Mutating a minibinder against a Halobacteriovorax 8-oxo-dGTP diphosphatase

The target, 8-oxo-dGTP diphosphatase from Halobacteriovorax: MVTPVSIVILIRSIEKGSLELWMQERVEDGPLNGLLEFPGGKIEAGEDSHQAARREFLEEASVSLSKTFLFKIKTHTYKDRSVCLFVHFAQGDDVSPANGQWFKFNFNEMSLPYKERLPEVNYEIIDDLLNYIDRHQRAGMLENIWAQKS

The starting binder, 93 residues long: SKIVKKMIKKLKKGIKKLKKAIKKAKKAAKKMAKKDPKKAKKLKKLGRELEAEKEQAQIILDNLEEHGPKNPAIIAAIVLMVEKLLGIDINDD

Backbone model:
């Protein structure tokens, strides 16, 4: 069984060499404590992936996002289950979300920072996202994926 | 599946229309640049919005062509996205 899941990556401070991503720290009494994750959840009946992403972000980070950009659709398999991740990003330059922190990433590094805190799937998503943004920026096409703020 | 193949066809058509609309908006913005700078700025903004829509359509199309999803919940979510993106009703032909 494959479960459709939306996540949203709030991005700010896109510069030539870096950007910042909004992530939330898992807090639990167990081995997952301290792991970094993106706001998100199951896509419910009657929702498209953008609606689910915005609903989950409001629930988890207390901010209503008006626009999201679908960046990737990715299936990830755990031991007992699979998810189909609809991965979105949104502009965060003038947004004040709750229950998380901003984490800085540089383009074109061999490995990501915070590796010990990143589940494998989130590491892959961040690596893909950094390459996607960098490619569009280098081609002078960032406005084709970033010009969605009102 | 039949619905997936239909979405692929609609997305390809939509992308062609978006390419034409983008070209038209860019030409109009250049023509209007001296005459009415405010209108030229609106046309440039429209062009960027259309580019974003085309990129969204391309991402969905590439996913459908590569994977051809069969899970009903995944298909339903994609159908809703395509309908909103292209302003169509896939099920209502």
């Amino acid at each position: 069984m494959v479960t459709p899941v939306s996540i949203v990556i709030l991005i700010r401070s896109i510069e030539k060499g870096s950007l910042e991503l909004w992530m939330q720290e898992r807090v639990e009494d167990g081995p997952l404590n301290g792991l970094l994750e993106f706001p998100g959840g199951k896509i419910e009946a009657g929702e498209d992936s953008h609606q689910a992403a915005r609903r989950e972000f409001l629930e988890e980070a207390s901010v209503s996002l008006s626009k999201t950009f679908l960046f990737k659709i990715k299936t990830h398999t755990y031991k007992d289950r699979s998810v189909c991740l609809f991965v979105h990003f949104a502009q965060g330059d003038d947004v004040s979300p709750a229950n998380g922190q901003w984490f800085k990433f540089n383009f074109n590094e061999m490995s990501l920072p915070y590796k010990e805190r990143l589940p494998e799937v989130n590491y892959e998503i961040i690596d893909d996202l950094l390459n996607y943004i960098d490619r569009h920026q280098r081609a002078g096409m960032l406005e084709n994926i970033w010009a969605q703020k009102s | 599946s039949k619905i997936v193949k239909k979405m692929i066809k609609k997305l390809k058509k939509g992308i062609k229309k978006l390419k034409k609309a983008i070209k038209k908006a860019k030409k109009a913005a250049k023509k209007m640049a001296k005459k009415d700078p405010k209108k030229a700025k609106k046309l440039k903004k429209l062009g960027r919005e259309l580019e974003a829509e085309k990129e969204q359509a391309q991402i969905i199309l590439d996913n459908l062509e590569e994977h051809g999803p069969k899970n009903p919940a995944i298909i339903a979510a994609i159908v809703l996205m395509v309908e909103k993106l292209l302003g169509i009703d896939i099920n209502d032909d």

The site centres on hydrophobic strand residues of the target, including Phe69, Leu70, Phe71, Ile73, Cys84 and Phe86, which helices 2 and 3 of the binder cover. On one flank, binder Glu55 hydrogen-bonds to target Tyr132 and His136. On the other, binder Lys84 forms a salt bridge with target Asp48.

Every structure and outcome here is a computational prediction, untested by experiment. Each variant mutates the parent, meaning the best binder so far, and is compared with it.

1. With p.Ile59Leu + p.Ala73Tyr + p.Ile74Phe, predicted binding is greatly reduced. In the parent, Ile59 lies against target Phe69, Leu70 and Phe71, Ala73 against Pro4, and Ile74 against Val2 and Cys84. The variant cannot be placed reliably, so its contacts are unknown. The new aromatic rings may be too bulky to fit beneath helix 3.

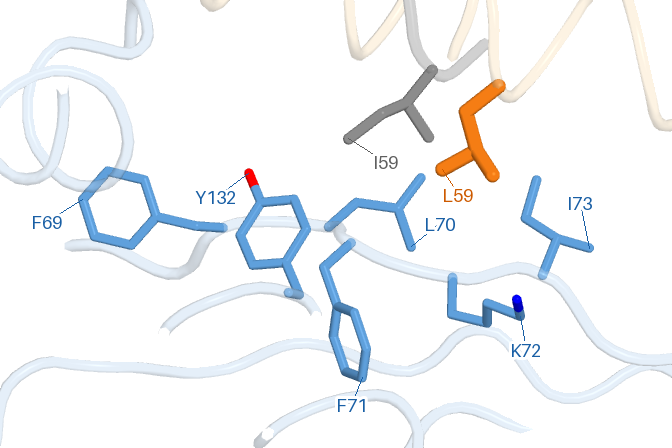
Binder p.Ile59Leu beside target Phe69, Leu70 and Phe71, with the old side chain in gray, the new one in orange and target residues in blue. Each close-up shows one of several predicted models, with close polar atoms joined by dashes; the text counts only contacts that most of the models share.

2. The pair p.Asn63Tyr + p.Ile74Val scores above the starting design and becomes the parent. Binder Tyr63 meets target Ile73, as the asparagine does, while Val74 keeps the contact with target Cys84 and gives up Val2. An aromatic ring plausibly covers the hydrophobic Ile73 better than a small amide, though neither mutation is tested alone.

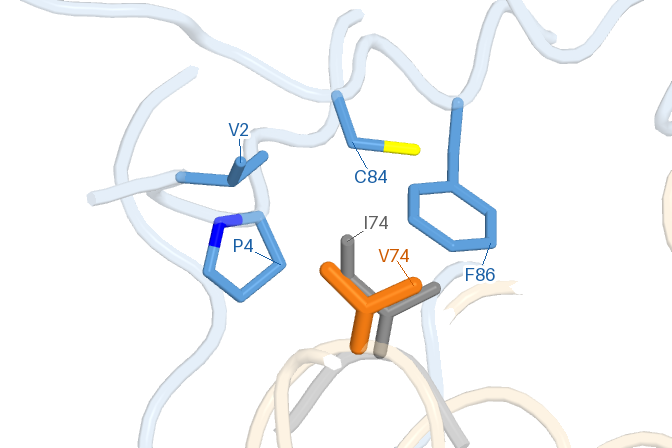
Binder p.Ile74Val with target Val2, Pro4, Cys84 and Phe86.

3. After p.Ile59Ala + p.Val74Ile, predicted binding is essentially unchanged, and the parent stays. Binder Ala59 only grazes target Leu70 and Phe71, which the isoleucine covers, while Ile74 reaches target Val2 and Pro4 as well as Cys84. Lost and gained packing may cancel, or both changes may matter little.

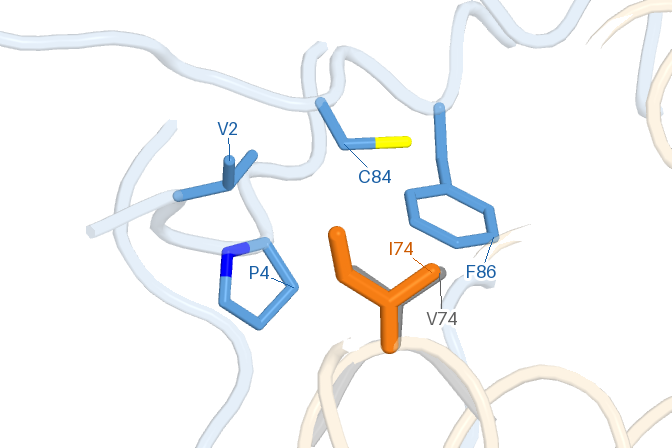
Binder p.Val74Ile with target Val2, Pro4, Cys84 and Phe86.

4. Combining p.Lys45Gln + p.Glu55Gly gives a predicted loss. Binder position 45 has no lasting contact in either form. Gly55 gives up the hydrogen bonds to target Tyr132 and His136, and binder Gln56 loses its bond to the backbone of target Leu70. Glycine also tends to loosen helices, making it the likelier cause.

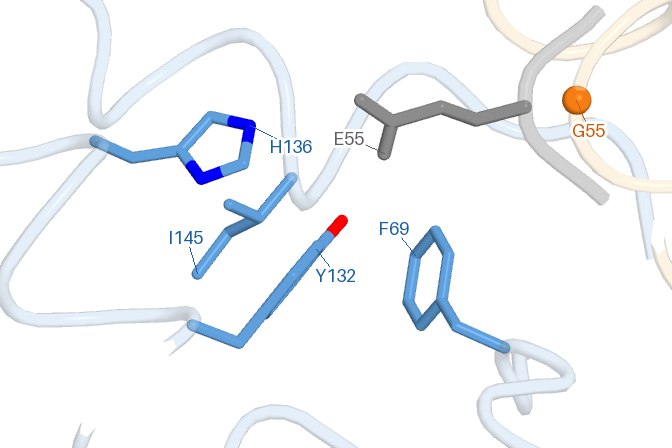
Binder p.Glu55Gly near target Phe69, Tyr132, His136 and Ile145.

5. With p.Ala52Glu + p.Gln56Arg, the modelled interaction gets weaker. Binder Glu52 keeps the contact with target Phe69, adds Asn144 and forms a salt bridge with Lys67. Binder Arg56, however, loses the glutamine's contact with target Phe69 and its hydrogen bond to the Leu70 backbone. The new charge pair apparently cannot make up for a well-seated amide.

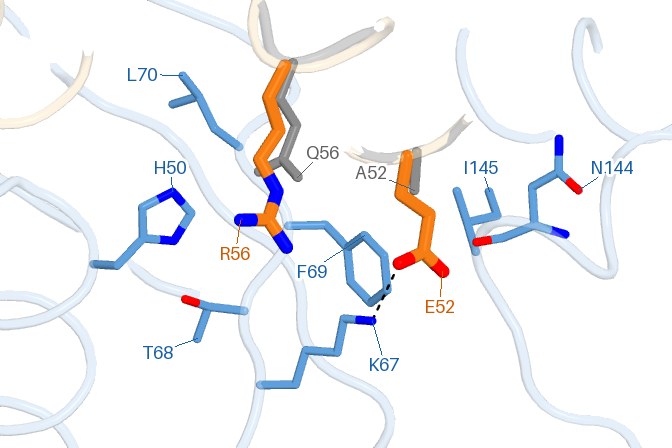
Binder p.Ala52Glu + p.Gln56Arg among target Lys67, Phe69, Leu70 and Asn144.

6. The variant p.Arg48Lys + p.Glu51Phe + p.Ala52Ser scores far below the parent. The original residues, close together on helix 2, touch target Glu143, Asn144 and Phe69, respectively. No dependable arrangement emerges for the variant, so contacts cannot show which mutation is responsible.

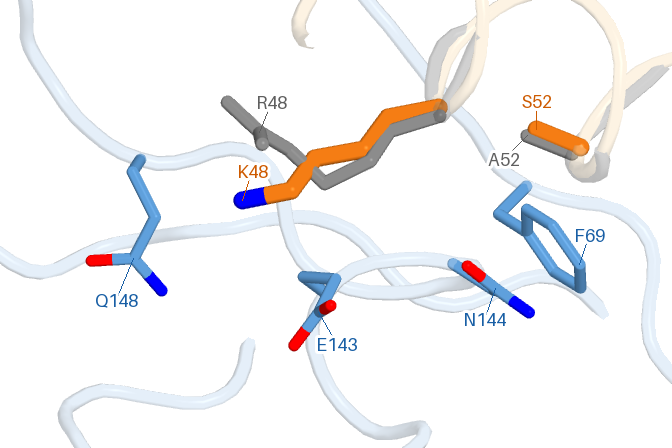
Binder p.Arg48Lys + p.Ala52Ser, laid onto the parent's pose, near target Phe69, Glu143 and Asn144.

7. Together, p.Arg48Gln + p.Gln56Met + p.Lys84Glu are predicted to diminish binding sharply. Binder Gln48 leaves target Glu143, and Met56 touches target His50 and Leu70 but cannot supply the glutamine's bond to the backbone. Binder Glu84 loses both the salt bridge to target Asp48 and the hydrogen bond to Gln51, probably because the aspartate repels its negative charge.

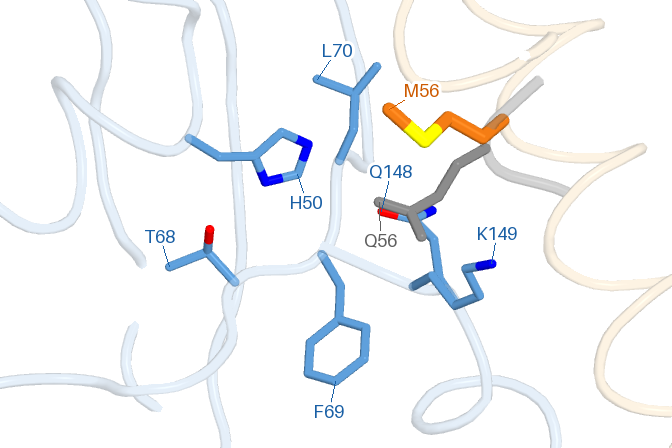
Binder p.Gln56Met beside target His50, Phe69 and Leu70.

8. For p.Glu51Pro + p.Ile60Val, the result is a large predicted loss. The parent's Glu51 rests against target Asn144 and its Ile60 against Leu70, whereas the variant's placement is uncertain. Proline lacks the backbone hydrogen that a helix needs and may distort helix 2, while the shorter valine could also thin the packing.

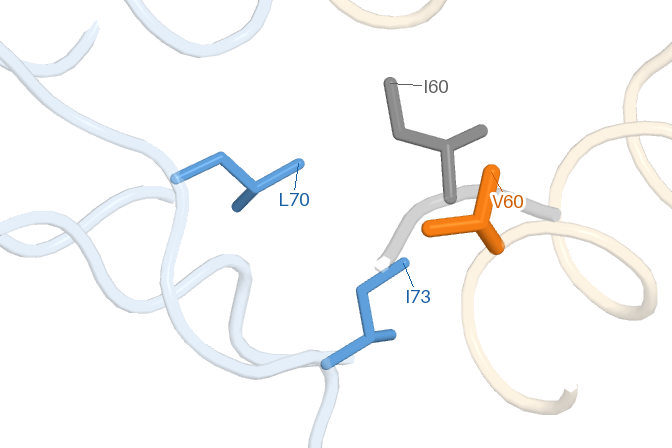
Binder p.Ile60Val with target Leu70 and Ile73.

9. With p.Arg48His + p.Ile59Val + p.Lys84Pro, predicted binding is severely reduced. In the parent, Arg48 meets target Glu143, Ile59 meets Leu70 and Phe71, and Lys84 bonds to Asp48 and Gln51. The variant yields no trustworthy complex, but proline cannot form a salt bridge and may also disturb helix 3.

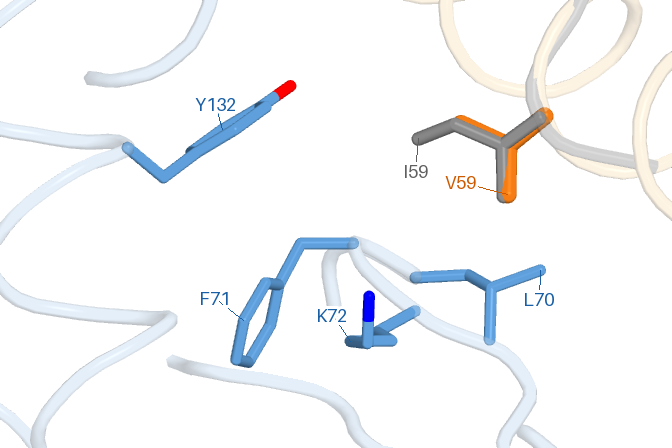
Binder p.Ile59Val, laid onto the parent's pose, near target Leu70, Phe71 and Lys72.

10. The pair p.Glu55Ile + p.Leu80Gln scores below the parent. Binder Ile55 has no polar group to offer target Tyr132 and His136, and both bonds disappear. Where binder Leu80 spans the target loop of Gly46, Glu47 and Asp48, Gln80 touches only Asp48. Either loss could account for the result.

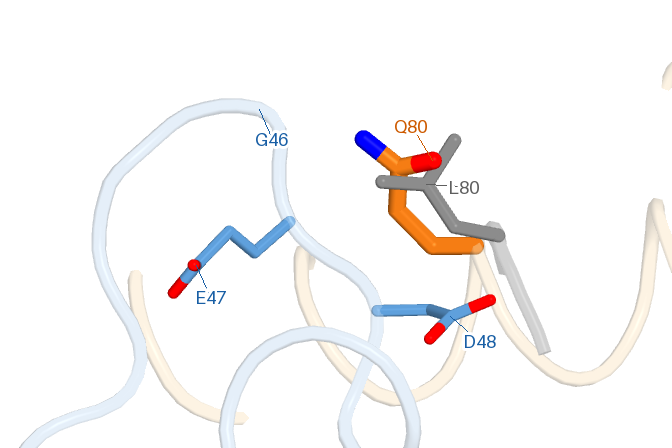
Binder p.Leu80Gln beside target Gly46, Glu47 and Asp48.

11. Under p.Met81Gln + p.Lys84Val, the modelled interaction gets much weaker. The parent's Met81 nestles among target Asp48, His50, Leu70 and Phe86, next to the Lys84 salt bridge. The new contacts cannot be read with confidence. Putting an amide against hydrophobic residues and a hydrocarbon against an acid probably mismatches both positions.

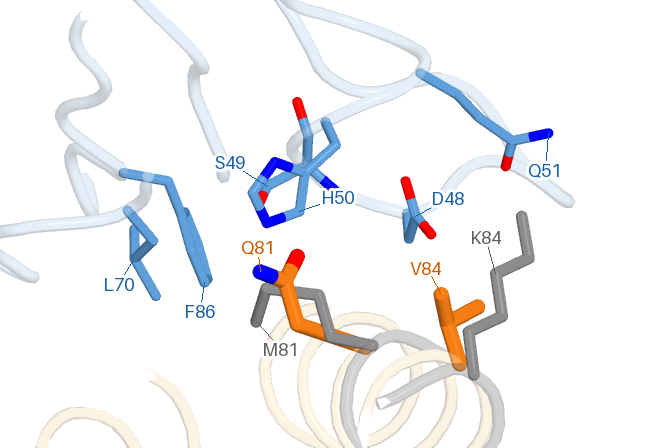
Binder p.Met81Gln + p.Lys84Val, laid onto the parent's pose, with target Asp48, His50, Gln51, Leu70 and Phe86.

12. The set p.Glu49Asp + p.Glu51Phe + p.Ala77Thr is predicted to boost binding and becomes the parent, retaining Tyr63 and Val74. Binder position 49 stays out of steady contact. Binder Phe51 extends beyond target Asn144 to Met141 and Ile145, and Thr77 adds target Phe86 to the existing Ile43 contact. Better coverage of hydrophobic surface is a likely reason, though the credit cannot be divided. Phe51 also occurs in variant 6, so it does not guarantee a gain.

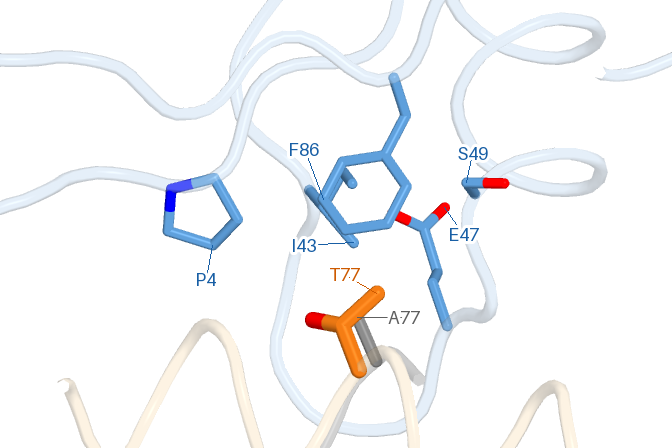
Binder p.Ala77Thr among target Pro4, Ile43 and Phe86.

13. With p.Glu55Asn + p.Thr77Ile, the design scores far below its new parent. Binder Ile77 keeps target Ile43 and Phe86 and adds Pro4, but the shorter, neutral Asn55 loses the bonds to target Tyr132 and His136. Those bonds may outweigh the added packing, or isoleucine may itself crowd the site.

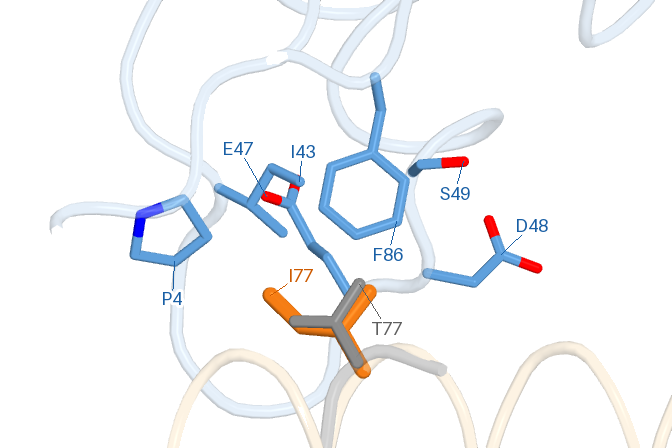
Binder p.Thr77Ile among target Pro4, Ile43 and Phe86.

14. Introducing p.Asn71Arg + p.Lys84Arg leaves predicted binding about the same, so the parent is kept. In the binder's loop, Arg71 trades a hydrogen bond to the backbone of target Val2 for one to Thr75. Binder Arg84 preserves the links to target Asp48 and Gln51, suggesting that either positive side chain serves. The binder also shifts, and its Glu55 loses the bond to target Tyr132.

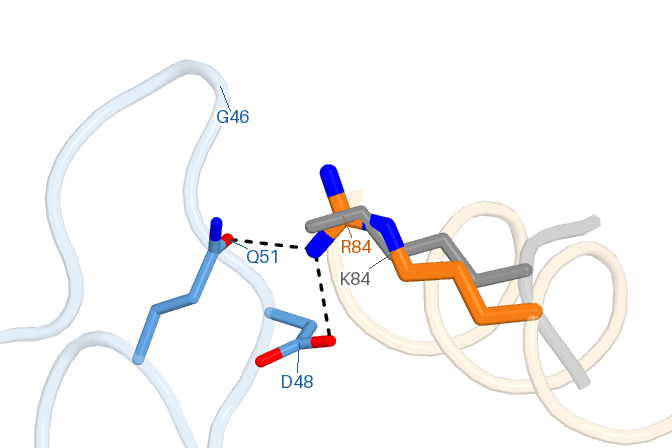
Binder p.Lys84Arg with target Gly46, Asp48 and Gln51.

15. The combination p.Asp49Lys + p.Glu55Pro + p.Ala73Ser brings a predicted loss. Binder position 49 still has no stable partner, and Ser73 touches target Pro4 as alanine does. Binder Pro55 loses the glutamate's hydrogen bonds and merely brushes target Tyr132. Its neighbour Gln56 also lets go of target Phe69 and the Leu70 backbone, consistent with a local disturbance of helix 2.

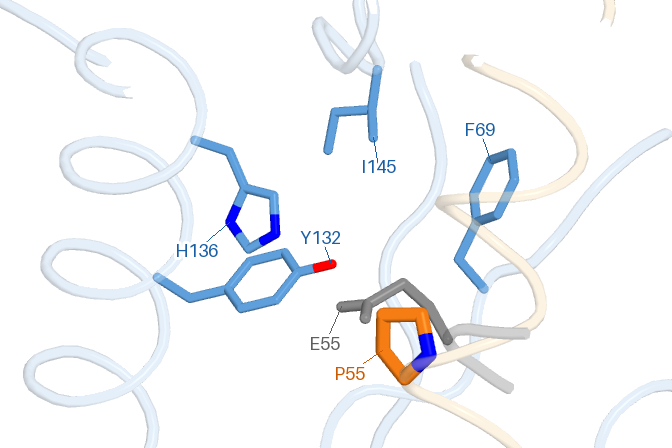
Binder p.Glu55Pro near target Phe69, Tyr132, His136 and Ile145.

16. With p.Ala52Ile + p.Glu55Asp, predicted binding is reduced. Binder Ile52 sits against target Phe69, which the parent's alanine hardly reaches. Binder Asp55 keeps the negative charge but is one methylene shorter and no longer bonds to target Tyr132 or His136. Reach therefore seems to matter, and charge alone appears insufficient.

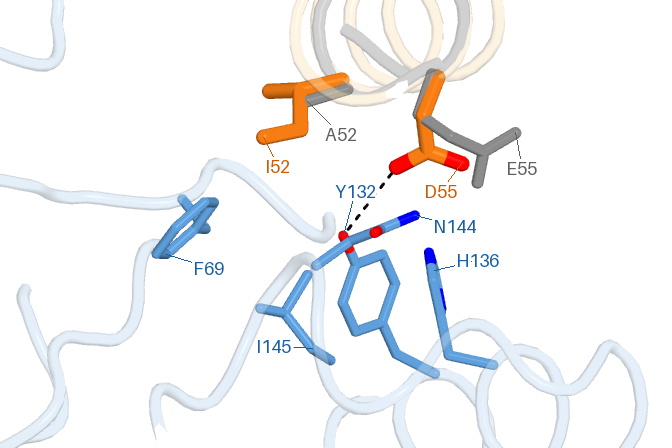
Binder p.Ala52Ile + p.Glu55Asp with target Phe69, Tyr132 and His136.

17. The mutations p.Phe51Asn + p.Gln56Ile make the modelled interaction far weaker. Binder Asn51 loses the ring's contacts with target Met141, Asn144 and Ile145. Binder Ile56 gives up hydrogen bonds to target His50 and the Leu70 backbone and meets Cys84 instead. The binder moves and its Glu55 bonds break too, suggesting that one or both replaced residues help position helix 2.

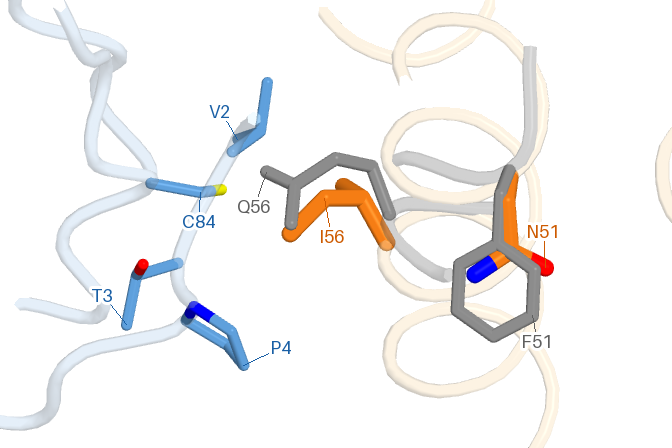
Binder p.Phe51Asn + p.Gln56Ile, with the parent laid onto the new pose, near target Val2, Thr3, Pro4 and Cys84.

18. The variant p.Glu55Gln + p.Ile59Met shows a large predicted loss. Binder Met59 adds target Ile73 to the contacts with Leu70, Phe71 and Lys72. Binder Gln55 touches target His136 but bonds to neither it nor Tyr132, and binder Arg48 leaves target Glu143 and Asn144. Since glutamine matches glutamate in length, the carboxylate itself probably matters, although methionine may share the blame.

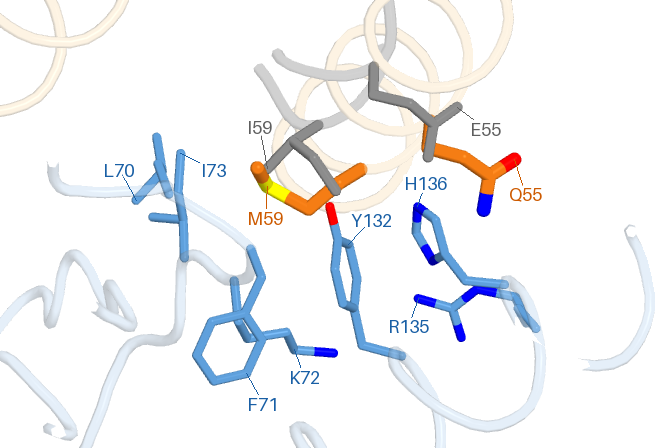
Binder p.Glu55Gln + p.Ile59Met among target Leu70, Phe71, Ile73, Tyr132 and His136.

The best design overall is variant 12, which carries p.Glu49Asp + p.Glu51Phe + p.Asn63Tyr + p.Ile74Val + p.Ala77Thr. Its predicted binding is greatly improved over the start, and its interface is modelled with confidence.

Its sequence: SKIVKKMIKKLKKGIKKLKKAIKKAKKAAKKMAKKDPKKAKKLKKLGRDLFAEKEQAQIILDYLEEHGPKNPAVIATIVLMVEKLLGIDINDD

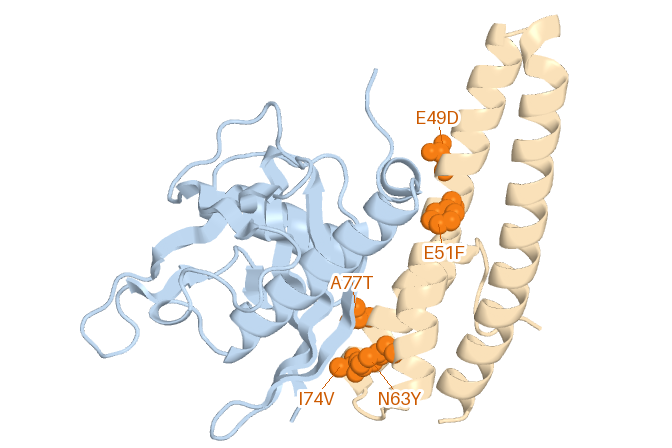
The whole final complex, with the target in pale blue, the binder in pale orange and side chains that differ from the start as orange spheres.

Against this target, the predictions favor broad hydrophobic coverage held in place by specific polar side chains. They prefer glutamate at binder position 55 for target Tyr132 and His136, glutamine at 56 for target His50 and the Leu70 backbone, and lysine or arginine at 84 for target Asp48 and Gln51. Every variant replacing Glu55 or Gln56, or removing the positive charge at 84, scores below its parent. Because mutations always come in groups, these preferences are inferred from recurring patterns.

For coverage, the favored binder sets Phe51 against target Met141 and Ile145, Ile59 along target Leu70 to Lys72, and Tyr63 against target Ile73 and Cys84. On helix 3, compact Ala73, Val74 and Thr77 fit over target Pro4, Cys84 and Ile43, respectively, while Ile78 and Met81 meet target Phe86 and Leu80 lies along the target's acidic loop.

The predictions argue against proline or glycine within the contacting helices, aromatic rings at both binder positions 73 and 74, and glutamine in place of binder Leu80 or Met81. Above all, they disfavor gaining extra packing at the cost of the hydrogen bonds made by binder Glu55 and Gln56.